Designing a minibinder against a response regulatory domain

The binder covers a mostly helical surface of mixed nonpolar, polar and charged side chains on its target, a response regulatory domain-containing protein from Bacteria candidate phyla.

Target sequence: MPKRILIIEDEKSIANALKFKLKFEGFDVINAQNGKEAILFLEKETVDFILLDLIMPKMDGFQVLEKLKEIKIKIPVAVLTNLGQLDDEKRAIELGAIAFFVKSDKPIAEIVEWVKEKLK

Starting minibinder, 64 residues long: QEYSGLSEEELYRKLRELARRFAERFGKDVGERFFEIGLEALRDARDDDDNVDYLMYLFEEEAQ

Here is the predicted structure of the unmutated complex.
Amino acid sequence: MPKRILIIEDEKSIANALKFKLKFEGFDVINAQNGKEAILFLEKETVDFILLDLIMPKMDGFQVLEKLKEIKIKIPVAVLTNLGQLDDEKRAIELGAIAFFVKSDKPIAEIVEWVKEKLK
Amino acid sequence: QEYSGLSEEELYRKLRELARRFAERFGKDVGERFFEIGLEALRDARDDDDNVDYLMYLFEEEAQ
């Protein structure tokens, strides 16, 4: 069965671009548009990897990371965000993220290649 | 390139052309995957011109 990736991202254009690239590379991809939707999904399903946007309207990405740690989810999480303040990366890593990407710093293709290598 | 002014049929025709180029280089199965996944992405982007433009740009880059 293909590896499954959950994208937690409310911006349609970014989510669709990630979904296209990851599906073309052979992954099964699910998009949750906010943290609450993501947590509800993970209560019933499992995935092999999570791409998480920190900036979301209702439950921000730090709250998602805290919730995942609280419910002891072992799935690797990489953060993908529009804004990268100095403390955001440190805080995300402290809460268990294994990587932190600022969208404006890297093309989506590079992020997808990193995920491929990580899930080999 | 500006793709947001194209009709849905014109967008699908362009995607099919890109998929044919994939098939010529990498085999029929790869071309079919590219078309199927790209078509799903375009349907999801429906009525969002910036999303359509970004997706078509990505499709063109993959087809190079």
């Amino acid at each position: 069965m293909p590896k499954r990736i959950l994208i937690i991202e409310d911006e349609k254009s970014i989510a669709n671009a990630l979904k296209f690239k990851l599906k073309f590379e052979g992954f099964d991809v699910i998009n949750a548009q906010n943290g609450k939707e993501a947590i509800l999904f993970l209560e019933k399903e499992t995935v092999d990897f999570i791409l998480l946007d920190l900036i979301m309207p209702k439950m921000d990405g730090f709250q998602v990371l805290e919730k995942l740690k609280e419910i002891k989810i072992k799935i690797p999480v990489a953060v993908l965000t529009n804004l990268g303040q100095l403390d955001d990366e440190k805080r995300a890593i402290e809460l268990g993220a294994i990587a932190f990407f600022v969208k404006s710093d890297k093309p989506i293709a590079e992020i997808v290649e990193w995920v491929k290598e990580k899930l080999k | 390139q500006e793709y947001s002014g194209l009709s849905e049929e014109e967008l699908y025709r362009k995607l099919r052309e890109l998929a044919r180029r994939f098939a010529e280089r990498f085999g029929k199965d790869v071309g079919e995957r590219f078309f199927e996944i790209g078509l799903e992405a375009l349907r999801d982007a429906r009525d969002d011109d910036d999303n359509v433009d970004y997706l078509m740009y990505l499709f063109e880059e993959e087809a190079q």

All structures and binding changes come from a computer model judging predicted interfaces, not from measurement. Each step makes replacements in the parent sequence, the best binder so far, and is compared with it. The starting design has no reliably predicted position on the target.

1. What do V52I and L58V do in binder helix 3? Computed binding goes up, and both are kept. The binder now takes a defined position, with Val58 against target Phe20 and Lys21, while Ile52 makes no lasting contact. The shorter valine may let the helix sit closer, but neither replacement is tested alone.

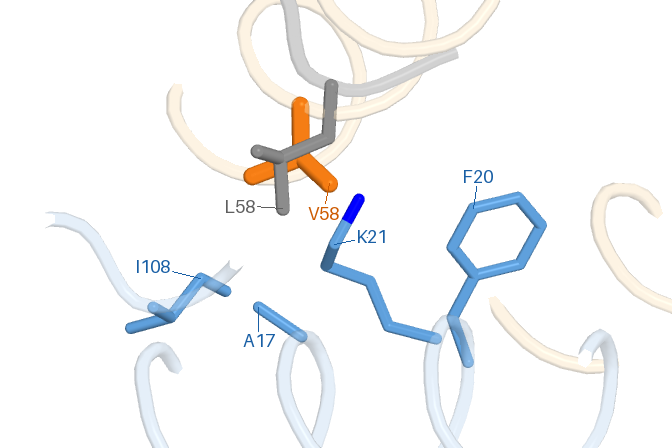
L58V beside target Ala17, Phe20, Lys21 and Ile108, with the old side chain gray, the new one orange and target residues blue. In every panel, a dashed line is a polar contact in that particular model; the discussion ignores those that don't recur across predictions.

2. How does F34E in helix 2 fare? It underperforms badly in silico and is dropped. Binder Phe34 lies against target Phe20 and Phe24, whereas the glutamate variant cannot be placed reliably. Trading a ring for a charge beside two aromatic rings probably removes packing and adds a cost for shedding water.

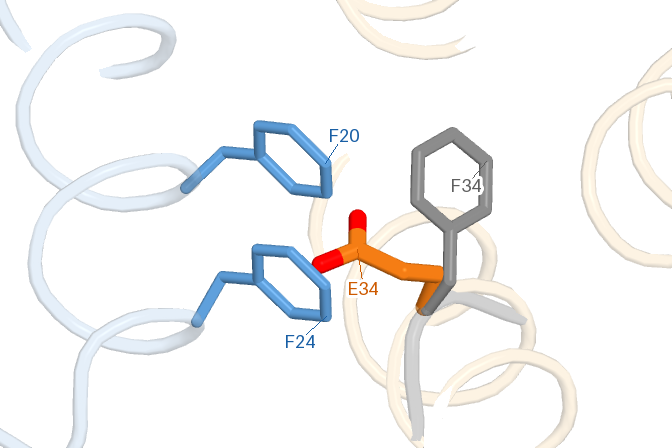
F34E, laid onto the parent's pose, with target Phe20 and Phe24.

3. What follows from L55N with F59L in helix 3? The variant is predicted to bind more weakly, so the parent sequence stands. Binder Leu55 touches target Asn16 and Ala17, and binder Phe59 touches target Phe20; after the replacements, the placement is uncertain. Lost nonpolar surface at either position could be responsible.

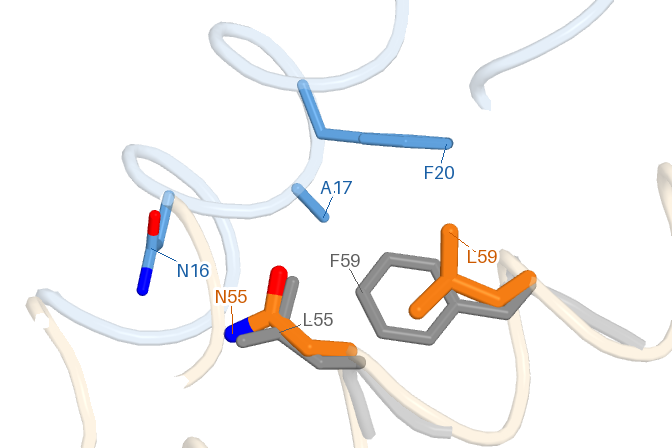
L55N and F59L, laid onto the parent's pose, with target Asn16, Ala17 and Phe20.

4. What about Y54L with E62Q? Computed binding is about level, and neither is kept. Binder Leu54 meets target Ser13, Ile14 and Ala17, as the tyrosine does. Binder Gln62 exchanges a salt bridge to target Lys21 for a hydrogen bond, reaches Phe20 and removes a negative charge near Glu25. Binder Val30 loses target Phe24. Gains and losses may cancel.

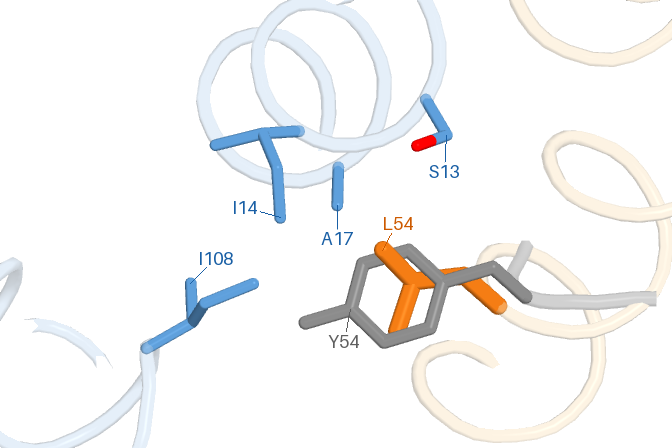
Y54L with target Ser13, Ile14, Ala17 and Ile108.

5. How does E62T, near the end of helix 3, compare? It outperforms the parent sequence in silico and is carried forward. The glutamate forms a salt bridge with target Lys21 but sits near the like-charged Glu25. Threonine hydrogen-bonds to that lysine, keeps contact with target Phe24 and adds Phe20. A small neutral side chain plausibly relieves repulsion while suiting the rings.

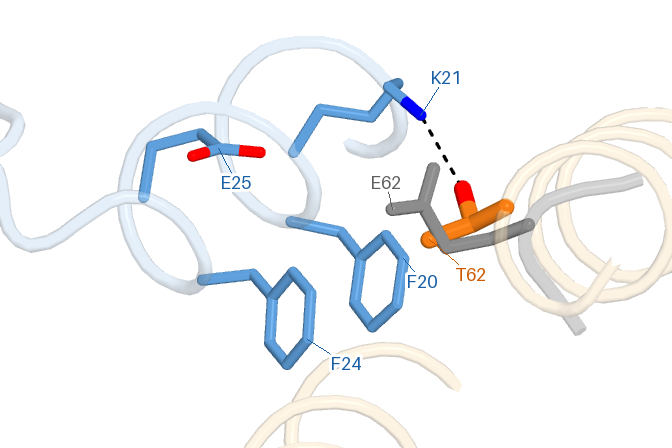
E62T with target Phe20, Lys21, Phe24 and Glu25.

6. What happens with L55E and V58L? Computed binding goes down sharply, and both are discarded. In the parent sequence, Leu55 rests on target Ala17, and Val58 on target Phe20, Lys21 and Ile108. The variant has no dependable placement. Charge at a nonpolar contact, crowding from the longer leucine, or both may be the cause.

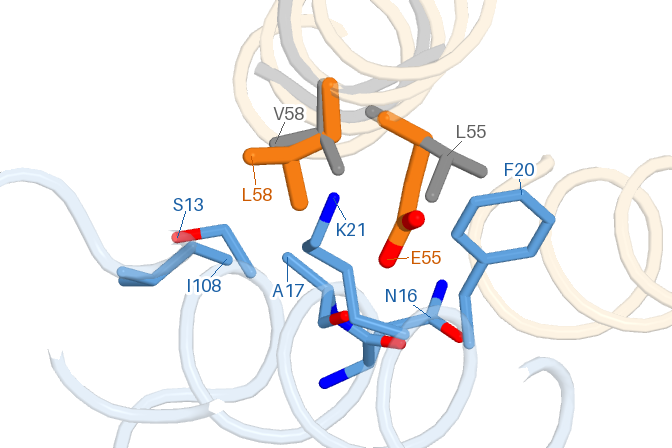
V58L and L55E, laid onto the parent's pose, with target Ser13, Asn16, Ala17, Phe20, Lys21 and Ile108.

7. What does Y54L do alone? It underperforms in silico, so binder Tyr54 stays. Both side chains touch target Ser13, Ile14 and Ala17, so the contacts do not explain the loss, though a broad ring may cover them better. This suggests that E62Q offsets a cost from Y54L in step 4.

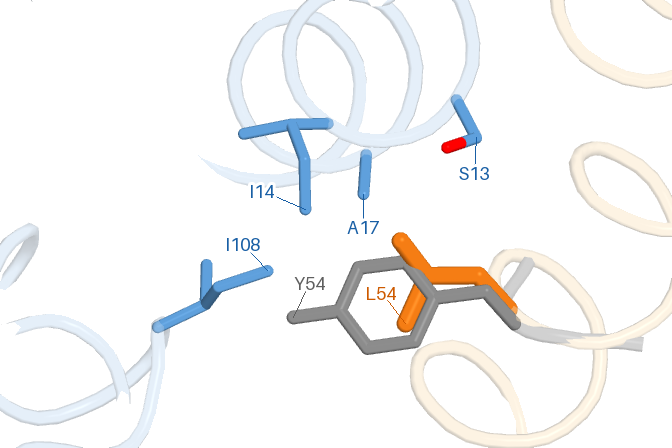
Y54L beside target Ser13, Ile14, Ala17 and Ile108.

8. How do F34Y and V58I fare together? The variant is predicted to bind far more weakly and is set aside. Binder Tyr34 still meets target Phe20 and Phe24. Binder Ile58 keeps target Phe20 and Lys21 but exchanges Ile108 for Ala17. A snug interface may lack room for the added hydroxyl or the extra carbon; their effects cannot be separated here.

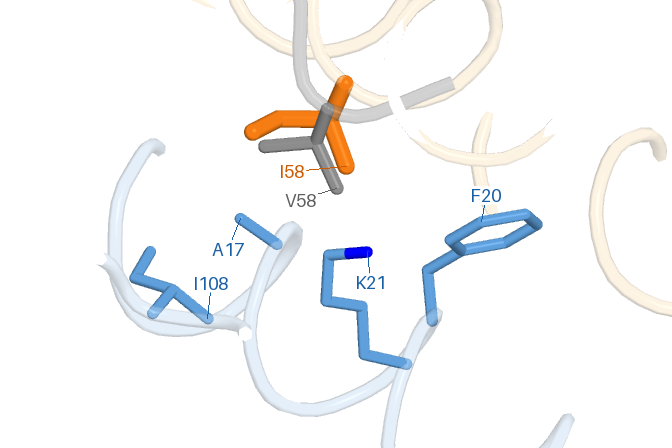
V58I with target Ala17, Phe20, Lys21 and Ile108.

9. What comes of A41S with T62E? Computed binding goes down, leaving the parent sequence in place. Binder residue 41 keeps its backbone hydrogen bond to target Asn16. Binder Glu62 regains the salt bridge with target Lys21 but again lies near Glu25. Repulsion would agree with step 5, although the serine may also contribute.

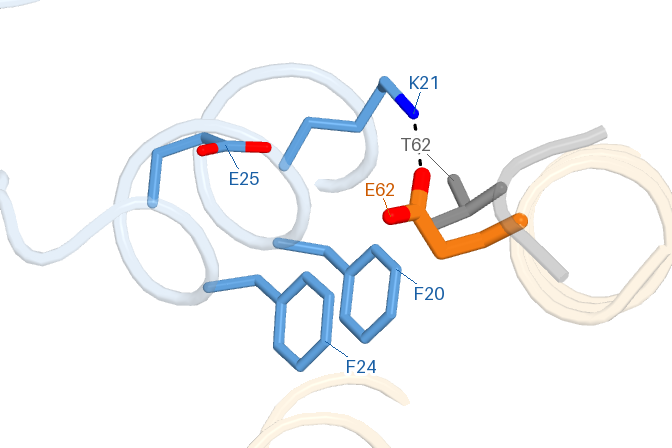
T62E with target Phe20, Lys21, Phe24 and Glu25.

10. What is the effect of R33L and F34R in helix 2? The pair underperforms heavily in silico and is rejected. Binder Arg33 hydrogen-bonds to the backbone of target Phe24, and binder Phe34 lies against target Phe20 and Phe24. With both replaced, no convincing complex emerges. As in step 2, charge at position 34 is a likely problem, but the lost hydrogen bond could matter too.

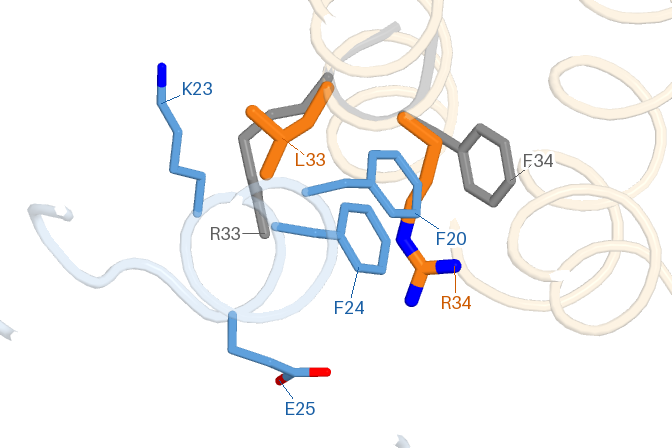
R33L and F34R, laid onto the parent's pose, with target Phe20, Lys23, Phe24 and Glu25.

11. Where do F26D and V30T lead? The variant is predicted to bind more tightly and becomes the parent sequence. Binder position 26, in helix 1, has no persistent target contact before or after, and binder Thr30 touches target Phe24 just as valine does. The contacts leave this gain unexplained.

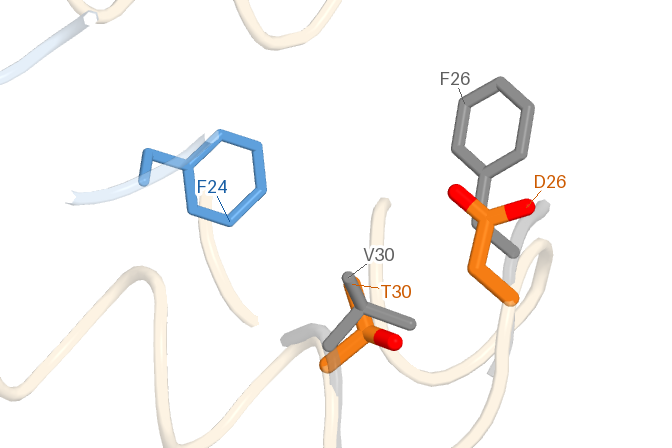
V30T and F26D with target Phe24.

12. How does A41Q in helix 2 compare? Computed binding goes down steeply, so alanine stays. The glutamine reaches target Lys19 and Phe20, but two binder partners lose their hydrogen bonds to target Asn16: the backbone of residue 41, and Asn51. The longer side chain probably pushes this region out of position, and its new contacts do not compensate.

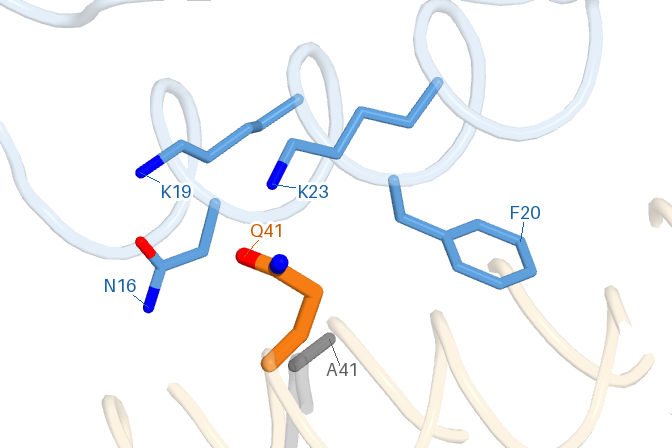
A41Q with target Asn16, Lys19, Phe20 and Lys23.

13. What do T30V and A45V bring? Much weaker binding is predicted, and neither is retained. Binder residue 30 touches target Phe24 either way. Binder Ala45 only grazes target Asn16, whereas Val45 presses against it, and that asparagine loses its hydrogen bonds to binder Ala41 and Asn51 and its contact with Leu55. Crowding like that in step 12 seems likely, though reversing V30T may add to the loss.

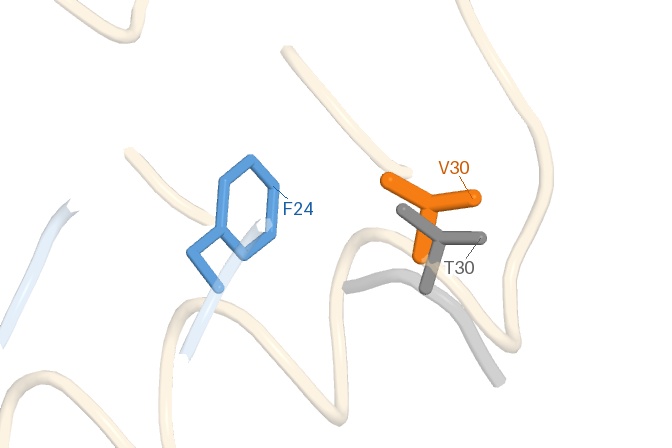
T30V with target Phe24.

14. What happens with F22V in helix 1 and F59L in helix 3? The pair outperforms the parent sequence in silico, and both are kept. Binder Val22 only brushes target Phe24, where the phenylalanine makes fuller contact, and binder Leu59 stays on target Phe20. Elsewhere, binder Asn51 gains packing against target Asn16 as binder Leu55 loses it, binder Val58 shifts from target Phe20 to Ala17, and binder Ile37 leaves target Phe24. Smaller side chains may let the helices resettle, but neither replacement earns the credit alone.

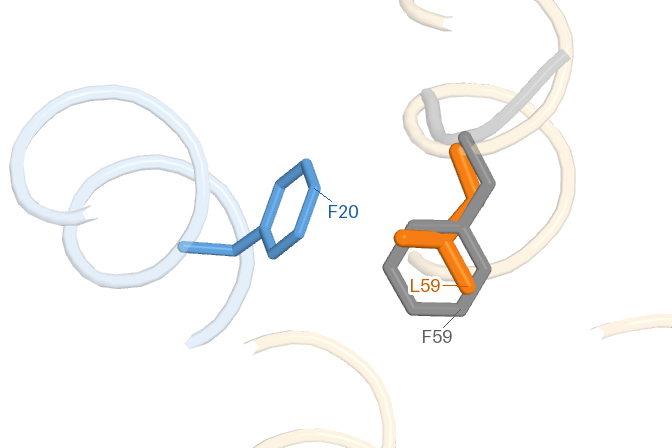
F59L with target Phe20.

15. What does E9P do in helix 1? Computed binding is essentially unchanged, and the parent sequence keeps Glu9. Neither side chain holds a contact with the target, which may explain the indifference. Binder Ile37 regains target Phe24 without evident benefit.

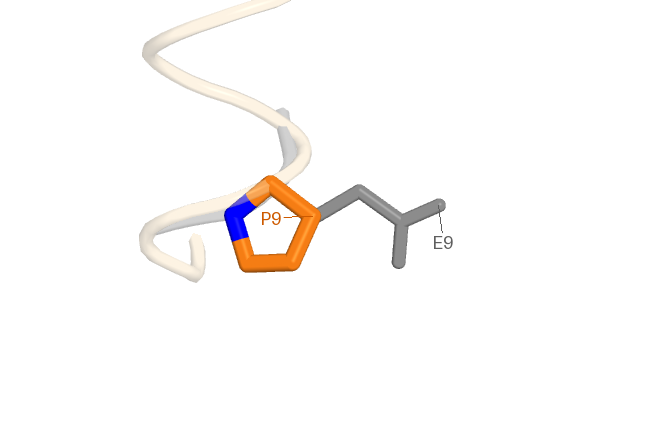
E9P, with no target residue close enough to be drawn.

16. How do L55Q and L59R fare? They underperform by a wide margin in silico and are dropped. Binder Leu55 lightly touches target Asn16 and Phe20, and binder Leu59 rests on the same Phe20. The variant cannot be positioned with confidence, suggesting that this face of helix 3 needs nonpolar character at one or both sites.

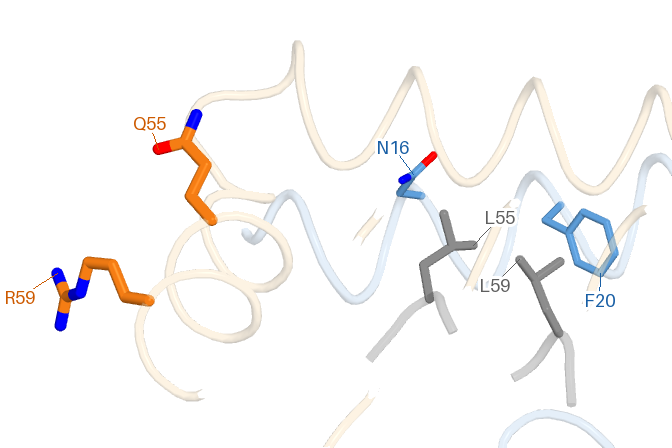
L55Q and L59R, laid onto the parent's pose, with target Asn16 and Phe20.

17. What follows from Y3P in a loop and Y57R in helix 3? Computed binding goes down, so both tyrosines remain. Neither binder position engages the target steadily, before or after, so the contacts offer no explanation. An effect on the binder's own fold is possible.

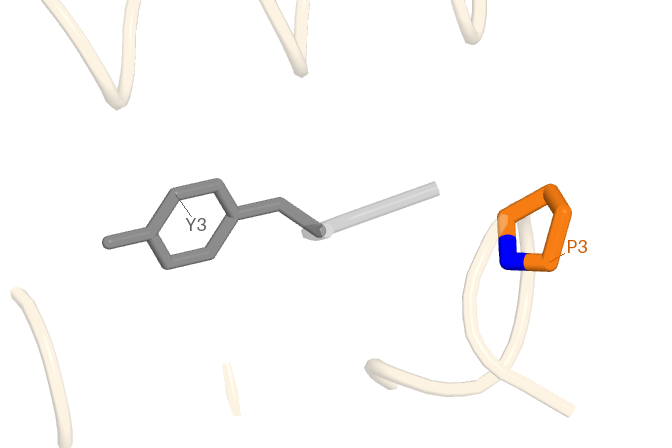
Y3P, with the old binder laid onto the new pose and no target residue close enough to be drawn.

18. What about V58M with L59I? The variant is predicted to bind more weakly and is not adopted. Binder residue 58 still meets target Ala17, Lys21 and Ile108, and binder residue 59 still meets target Phe20. Binder Ile37 gains target Phe24, but binder Ala41 loses its backbone hydrogen bond to target Asn16. Altered side-chain shapes may shift the binder enough to break that bond.

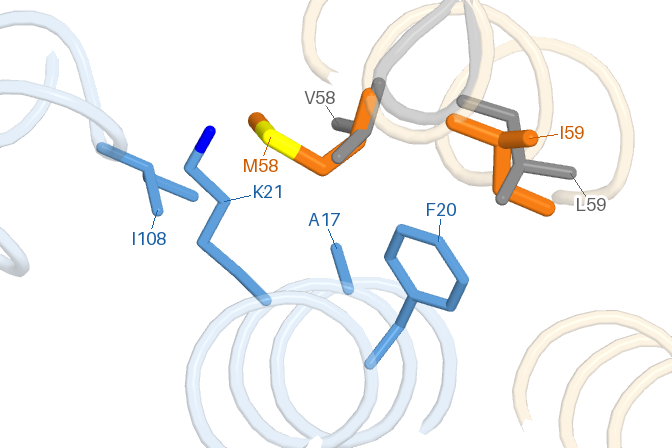
V58M and L59I with target Ala17, Phe20, Lys21 and Ile108.

The best design overall comes from step 14. It carries F22V, F26D, V30T, V52I, L58V, F59L and E62T, has a confidently predicted interface, and far outperforms the start in silico.

Final sequence: QEYSGLSEEELYRKLRELARRVAERDGKDTGERFFEIGLEALRDARDDDDNIDYLMYVLEETAQ

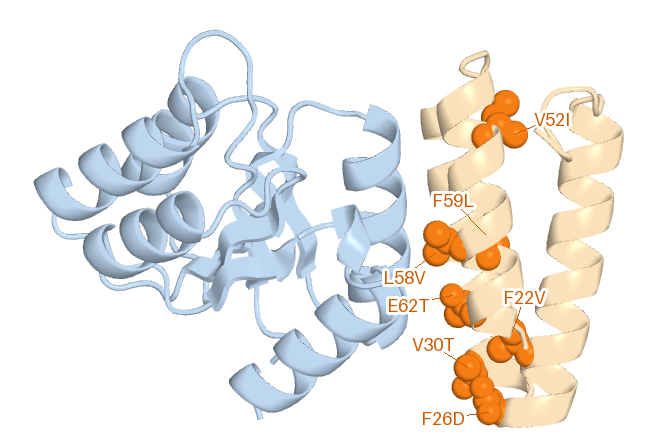
The whole final complex, with the target pale blue, the binder pale orange and side chains that differ from the start as orange spheres.

The predictions favor a binder that surrounds target Phe20 and Phe24 with largely nonpolar surfaces from helices 2 and 3. Binder Phe34 touches both rings, supported by Thr30, Ile37 and Leu59. At binder position 62, neutral threonine is preferred to glutamate, probably because it bonds to target Lys21 without repelling Glu25. Along helix 3, the model favors a compact valine at 58, facing target Ala17, Lys21 and Ile108, and a broad tyrosine at 54, over target Ser13, Ile14 and Ala17.

Polar contacts complete the predicted interface. Binder Arg33 bonds to the backbone of target Phe24, binder Glu40 forms a salt bridge with target Lys23 that no step tests, and binder Asn51 and the Ala41 backbone hydrogen-bond to target Asn16. The predictions argue most directly against glutamate at binder position 34 and a long side chain at 41. Paired replacements also suggest avoiding other departures from Phe34, extra bulk at 45 or 58, and polar or charged residues at 55.